Q: The target is a bacterial plasmid pRiA4b Orf3-like domain-containing protein: MGVSRPVSITAPGQKPEVLKAPSKSSKSKATVYQLKITLADIKPPVWRRVEVKDCTLTKLHEIVQIVMGWDGYHLWAFEIGGEQYGEDPDGEMDMESSRKFKLSQVVQAGVKKFVYTYDFGDHWEHVIHVEKVLDADPQVKYPRCVKGSRACPPEDCGGAWGYGDFLAAIQNPTHESHEEMLEWVGGGFDPEAFHIEAVNKKLATVR

The starting design is a 72-residue minibinder: SEEEIRRLQEEYAALYREHLRLMAQFRRAARRLAETGEPRYAREAARLLRQIFRLEFQMSDVRQQIKEVKAQ

Predicted structure:
């Protein structure tokens, strides 16, 4: 089996051919997408597995922010099929509008993996893998996080390189920056912590 | 090509340092806003965030240029 070519979503200024007709909404059961969101360049990996109904890419961004625990004060973009999707605060950026495209369109185009980048300075790149397409369970409220591993790096810690330096300082009481970094992060940081109940409580706010 | 990459890396580092300075200013304004409720700190935070966004776009563009030069 040969390597599949990336699905083209669109060039700037063109309607997306791959993301064409909206899904038919008259079916009796809703579709749920199981996504694995993995933060690149961190070992052991930081990741979250979520179940989401169809939503705009803007809503998907909000879900990612919640499950990672970030405040959303930086630029972000999805990269899908060679095109970038996001919000253009000045109205003149060369990105497709994330408000106009839905996760169902991405999946229907055959896309199995795509990239989400948060903070263009720290460059937190995530690989989002579409793991399963499921029927919604009527006893479950979506979106929900079903599993995850490790704490996400603190906001503005300097990307993957800065995070390594931060951990070295935090984890060694004799490190010359130990006290400074503890104060900066608010007294403590556990790189292994993941509190799924708190994440799911917060996800209820975006339903 | 290697000299071009070096120049772009230096440009990225300069943008990153300014980004750090602006983020520090933004956090101070946000803290003052939380402490006082005064609208002037909200306006200052918003102004800084727009400058931060401009820098982030520039850094993304430089990162893309480095990627393209390395692919040559």
């Amino acid at each position: 089996m040969g390597v599949s070519r990336p699905v083209s979503i669109t060039a700037p200024g063109q309607k997306p051919e791959v993301l064409k007709a909206p899904s038919k909404s008259s079916k009796s059961k809703a579709t749920v997408y199981q996504l694995k969101i993995t933060l690149a360049d961190i070992k052991p990996p930081v990741w979250r597995r979520v179940e989401v109904k169809d939503c705009t890419l803007t809503k998907l961004h909000e879900i990612v922010q919640i499950v990672m625990g970030w405040d959303g004060y930086h630029l972000w973009a999805f990269e899908i099929g060679g095109e970038q999707y996001g919000e253009d605060p000045d109205g003149e950026m060369d990105m497709e509008s994330s408000r106009k495209f839905k996760l169902s369109q991405v999946v229907q185009a055959g896309v199995k993996k795509f990239v989400y980048t948060y903070d263009f300075g720290d460059h937190w790149e995530h690989v989002i893998h579409v793991e399963k397409v499921l029927d919604a369970d009527p006893q479950v409220k979506y979106p929900r996080c079903v599993k995850g591993s490790r704490a996400c790096p603190p906001e503005d810690c300097g990307g993957a390189w800065g995070y390594g330096d931060f951990l070295a300082a935090i984890q060694n009481p004799t490190h010359e920056s130990h006290e400074e970094m503890l104060e900066w992060v608010g007294g403590g940081f556990d790189p292994e912590a993941f509190h799924i109940e708190a994440v799911n409580k917060k996800l209820a706010t975006v339903r | 090509s290697e000299e071009e990459i070096r120049r772009l890396q230096e440009e990225y580092a300069a943008l990153y340092r300014e980004h750090l300075r602006l983020m520090a200013q933004f956090r101070r304004a946000a803290r003052r806003l939380a402490e006082t409720g005064e609208p002037r700190y909200a306006r200052e935070a918003a102004r800084l965030l727009r400058q931060i966004f401009r820098l982030e776009f520039q850094m993304s563009d430089v990162r893309q240029q480095i990627k393209e030069v390395k692919a040559q």

What is the site like?

A: It is made of target loops, spanning D71 and Y73 to L75, E92 and M93, D119 to H123, and E155 to G158. Acidic side chains mix with hydrophobic ones there. Every structure and binding outcome here comes from computation rather than experiment. Each design is built from and compared with the template, the best design so far.

Q: What's the predicted binding outcome of F53W/E56N, in the binder's second helix?

A: The starting design has no reliable pose, so neither original residue has known contacts. The outcome is a reduction. This design cannot be placed reliably either, and the effects of the two mutations cannot be separated.

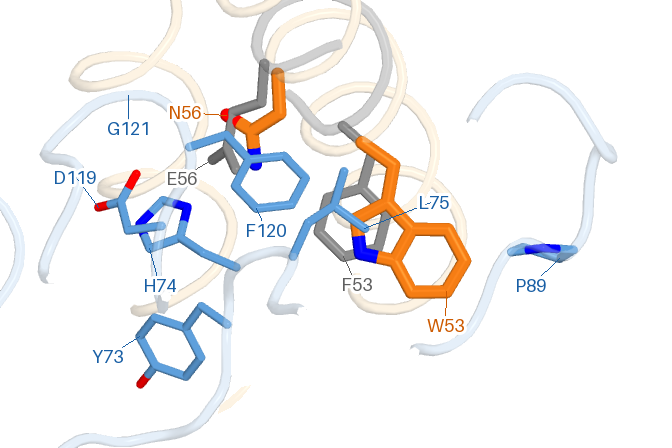
F53W/E56N is shown near target Y73, H74, L75 and F120, with old side chains gray, new ones orange and target residues blue. The close-ups each come from a single predicted structure, whose polar contacts are dashed; the text follows the consensus of the predictions, so the two can differ.

Q: What does R27F, in the first helix, do to binding?

A: Binder R27 likewise has no assignable partners. The mutation weakens predicted binding. An aromatic ring replaces a positive charge, which may suit this acidic site less well, but there is no dependable pose to confirm that.

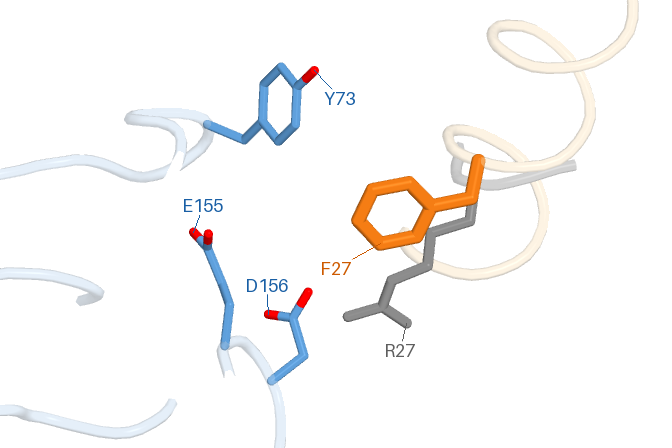
R27F is shown with target Y73, E155 and D156.

Q: Where does E56S land relative to the template?

A: With the glutamate's contacts still undefined, the prediction puts it below. The serine design's placement is also uncertain, so contacts cannot explain the drop.

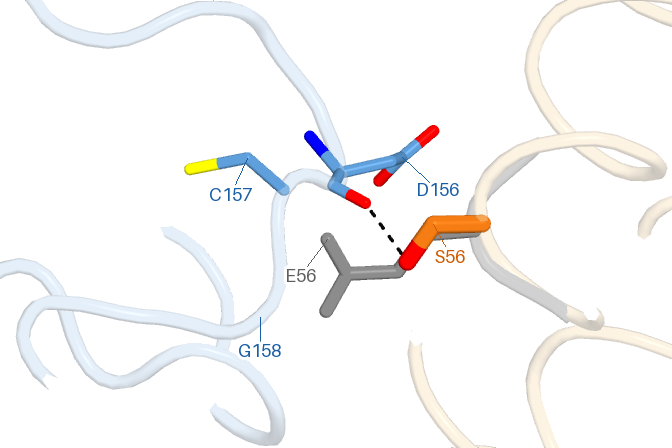
E56S is shown near target D156, C157 and G158, with the old binder laid onto the new pose.

Q: Does F53Y/E56N lose or gain affinity?

A: It is predicted to lose affinity. There are no trustworthy contacts before or after, and either mutation could be responsible. The starting design remains the template.

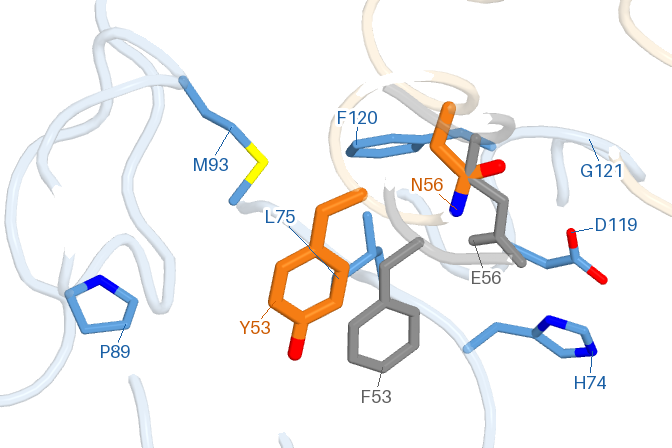
F53Y/E56N is shown with target H74, L75, M93 and F120.

Q: What's the computed outcome of F53H alone?

A: A large improvement, and this design becomes the template. A well-defined pose appears, with binder H53 hydrogen-bonding to the backbone of target Y73 and resting against target L75. Histidine offers a flat ring like phenylalanine but adds polar nitrogens, so it probably anchors the helix by packing and bonding at once.

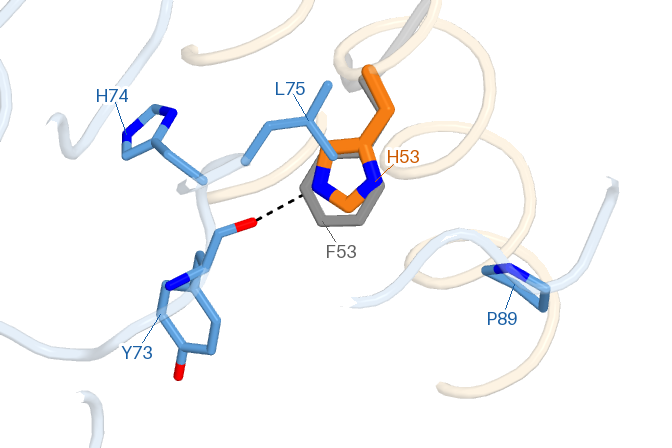
F53H is shown with target Y73, H74, L75 and P89.

Q: What does Y16N, in the first helix, do to binding?

A: Binder Y16 lies against target G121 and hydrogen-bonds to target D122. The mutation weakens predicted binding. Asparagine keeps no steady contact, and the pose shifts. Although polar, it is probably too short to span the gap.

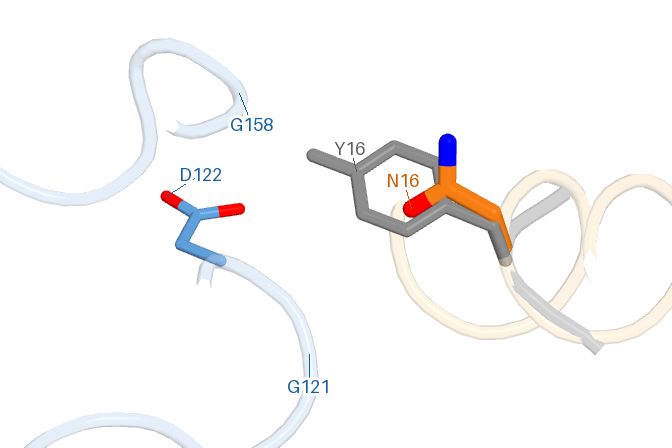
Y16N is shown with target G121, D122 and G158.

Q: Where does H53M land, replacing the histidine that meets target Y73 and L75?

A: Far below the template in the prediction. The binder no longer has a settled pose. Methionine can pack, but its side chain cannot donate a hydrogen bond, a limitation shared with phenylalanine. That suggests the bond to the target backbone matters.

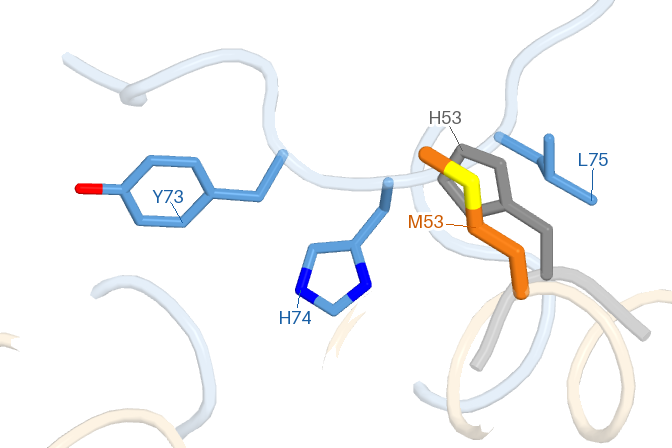
H53M is shown with target Y73, H74 and L75.

Q: Does E56R lose or gain affinity?

A: In this template, binder E56 nestles against target H74, L75 and F120, hydrogen-bonding to H74 and to the backbones of L75 and F120, despite the like charge of target D119 nearby. Predicted affinity falls sharply with arginine, and the pose becomes uncertain. A carboxylate accepts hydrogen bonds from backbone NH groups, whereas arginine is a bulky donor. That mismatch probably outweighs any attraction to D119.

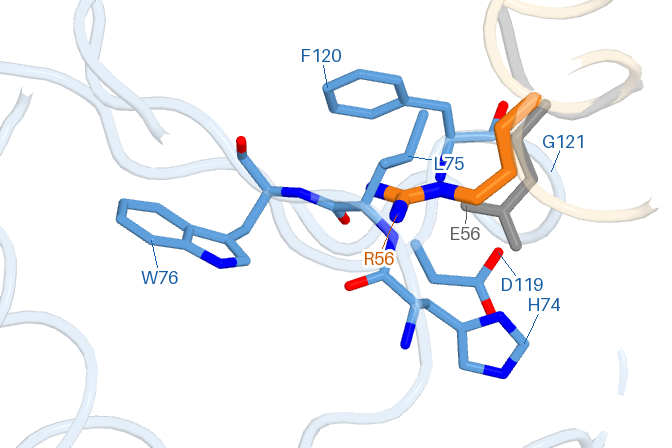
E56R is laid onto the earlier design's pose, near target H74, L75, D119 and F120.

Q: What's the predicted outcome of Y16R, at the tyrosine touching target G121 and D122?

A: A reduction. The arginine only grazes target D122, C157 and G158. Length and a complementary charge apparently cannot replace the tyrosine's rigid ring and hydroxyl.

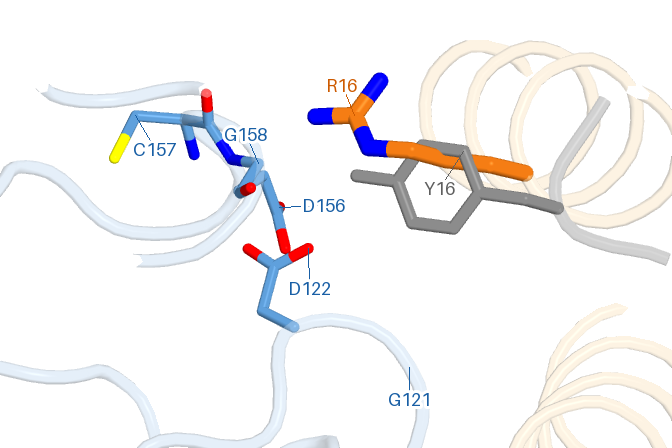
Y16R is shown with target G121, D122, C157 and G158.

Q: What does E68D do to binding?

A: Binder E68, late in the second helix, has no lasting contact with the target. Predicted binding holds steady. Aspartate makes no contact either and keeps the charge, which likely explains the tolerance. The mutation is not kept.

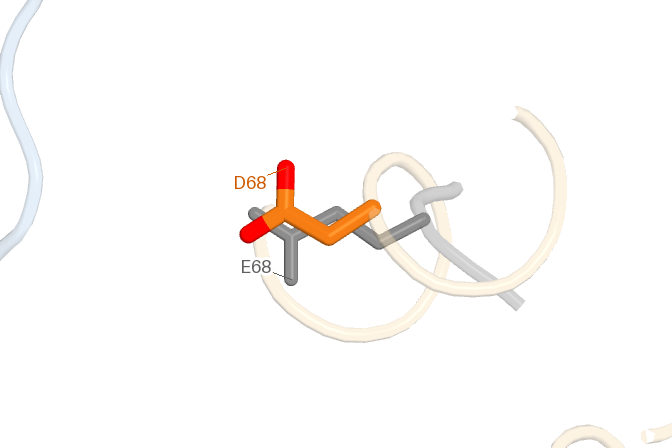
E68D is shown, with no target residue close enough to draw.

Q: Where does E56L land, replacing the glutamate bonded to target H74, L75 and F120?

A: Far below the template in predicted binding, with no reliable pose. Leucine offers similar bulk but no side-chain hydrogen bonds, so filling the space seems insufficient. Serine and arginine also fare worse than glutamate, pointing to a need for both its reach and its carboxylate.

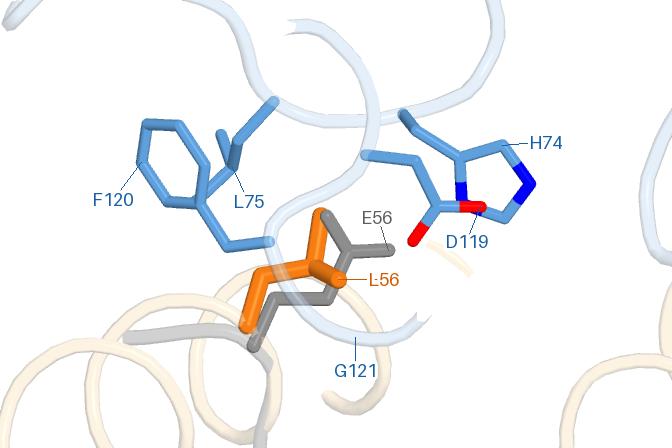
E56L is laid onto the earlier design's pose, near target H74, L75 and F120.

Q: Does A71G lose or gain affinity?

A: Binder A71 sits at the end of the second helix without a steady target partner. Neither gain nor loss is predicted. Glycine also has no partner, and its flexibility probably costs little so near the terminus. The template keeps alanine.

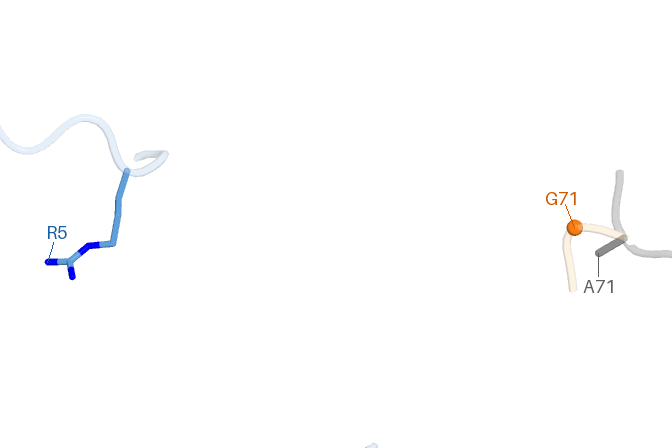
Binder mutation A71G is shown with target R5.

Q: What's the computed outcome of Y16S, again beside target G121 and D122?

A: A reduction. Serine makes no persistent contact. Taken with asparagine and arginine, this suggests that tyrosine's ring both packs and holds the hydroxyl within reach of the target.

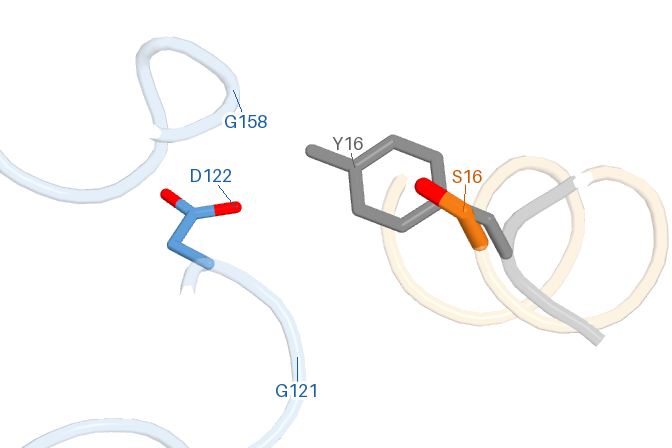
Y16S is shown with target G121, D122 and G158.

Q: What does H19K, in the first helix, do to binding?

A: Binder H19 only brushes target H74 and D119. The mutation strengthens predicted binding and joins F53H in the template. K19 forms salt bridges with target D119 and D122, likely because lysine is longer and more consistently charged than histidine. The pose also shifts: binder Y16 gives up its contacts with target G121 and D122 and hydrogen-bonds to the backbones of target D156, C157 and G158.

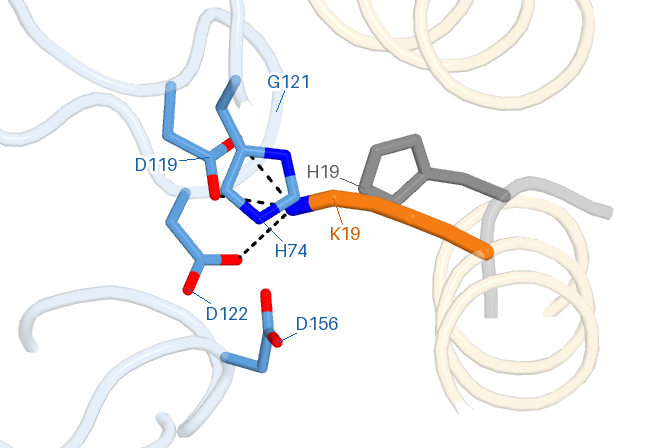
H19K is shown with target H74, D119 and D122.

Q: Where does A30L/F57L land relative to that template?

A: Binder A30, in the first helix, has no steady contact, while F57, in the second, leans on target L75, M93 and F120. The design is predicted to land above the template, and both mutations carry forward. L30 reaches target Y73, and L57 keeps the phenylalanine's partners.

Elsewhere, binder R27 gains a salt bridge to target E155. Binder Y16 now packs against and bonds to target D122 but loses its bond to the C157 backbone, and binder E56 stops pressing on target D119. Added hydrophobic contact or a better fit at position 57 could explain the gain, but neither mutation is tested alone.

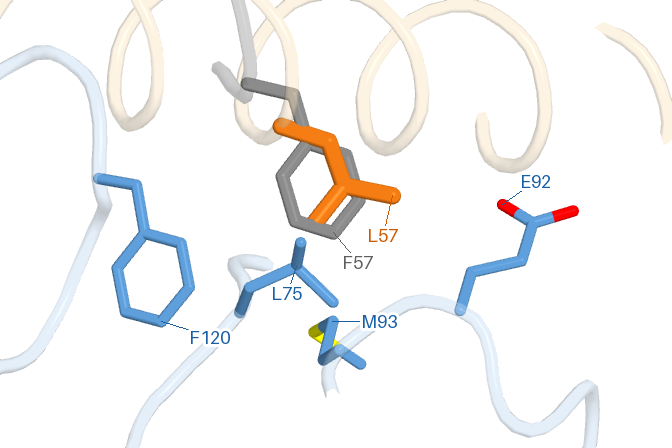
F57L is shown with target L75, E92, M93 and F120.

Q: Does R28G lose or gain affinity?

A: Binder R28, in the first helix, has no regular target partner. Predicted affinity is about the same, and the mutation is not kept. Glycine makes no contact either. Neighbouring R27 loses its salt bridge to target E155, which suggests that this particular bridge contributes little.

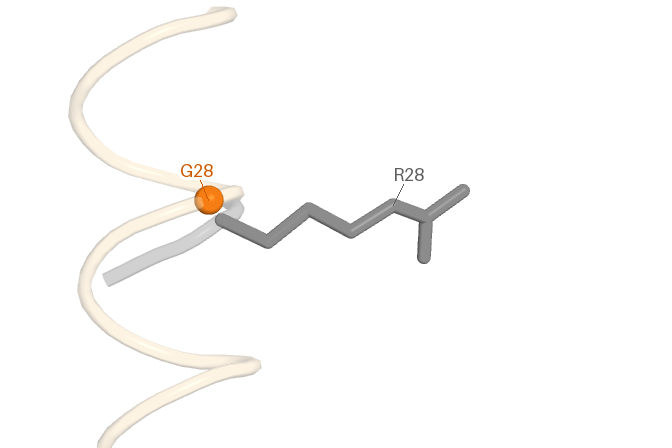
R28G is shown, with no target residue near enough to draw.

Q: Which design ranks best overall?

A: The one carrying H19K/A30L/F53H/F57L, which has a confidently modelled interface and far better predicted binding than the start: SEEEIRRLQEEYAALYREKLRLMAQFRRALRRLAETGEPRYAREAARLLRQIHRLELQMSDVRQQIKEVKAQ

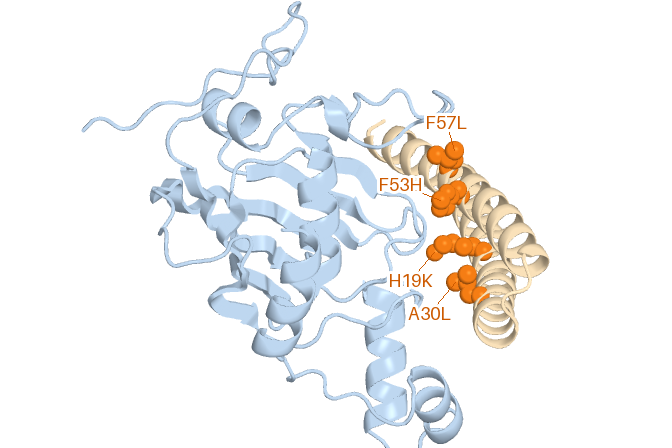
The whole final complex is shown with the target pale blue, the binder pale orange and side chains that differ from the start as orange spheres.

Q: What does this target want from a binder?

A: The predictions favor side chains that hydrogen-bond to the backbone of its loops, above all histidine at binder position 53, for target Y73, and glutamate at 56, for target L75 and F120. They also favor tyrosine at 16, reaching target D122 and G158, and positive charge facing the acids: lysine at 19 for target D119 and D122, and arginine at 27 for target D71, E155 and D156.

Hydrophobic packing surrounds these bonds in the model. Binder F26, L30 and L49 cover target Y73, while binder L57 meets target L75, M93 and F120. Binder Y12, M23, M59, S60 and R63 add contacts whose importance is untested.

The predictions argue against phenylalanine or methionine at 53, a short, hydrophobic or positive residue at 56, a small polar residue or arginine at 16, and phenylalanine at 27. The mutations at 28, 68 and 71, which lack steady target contacts, make little predicted difference.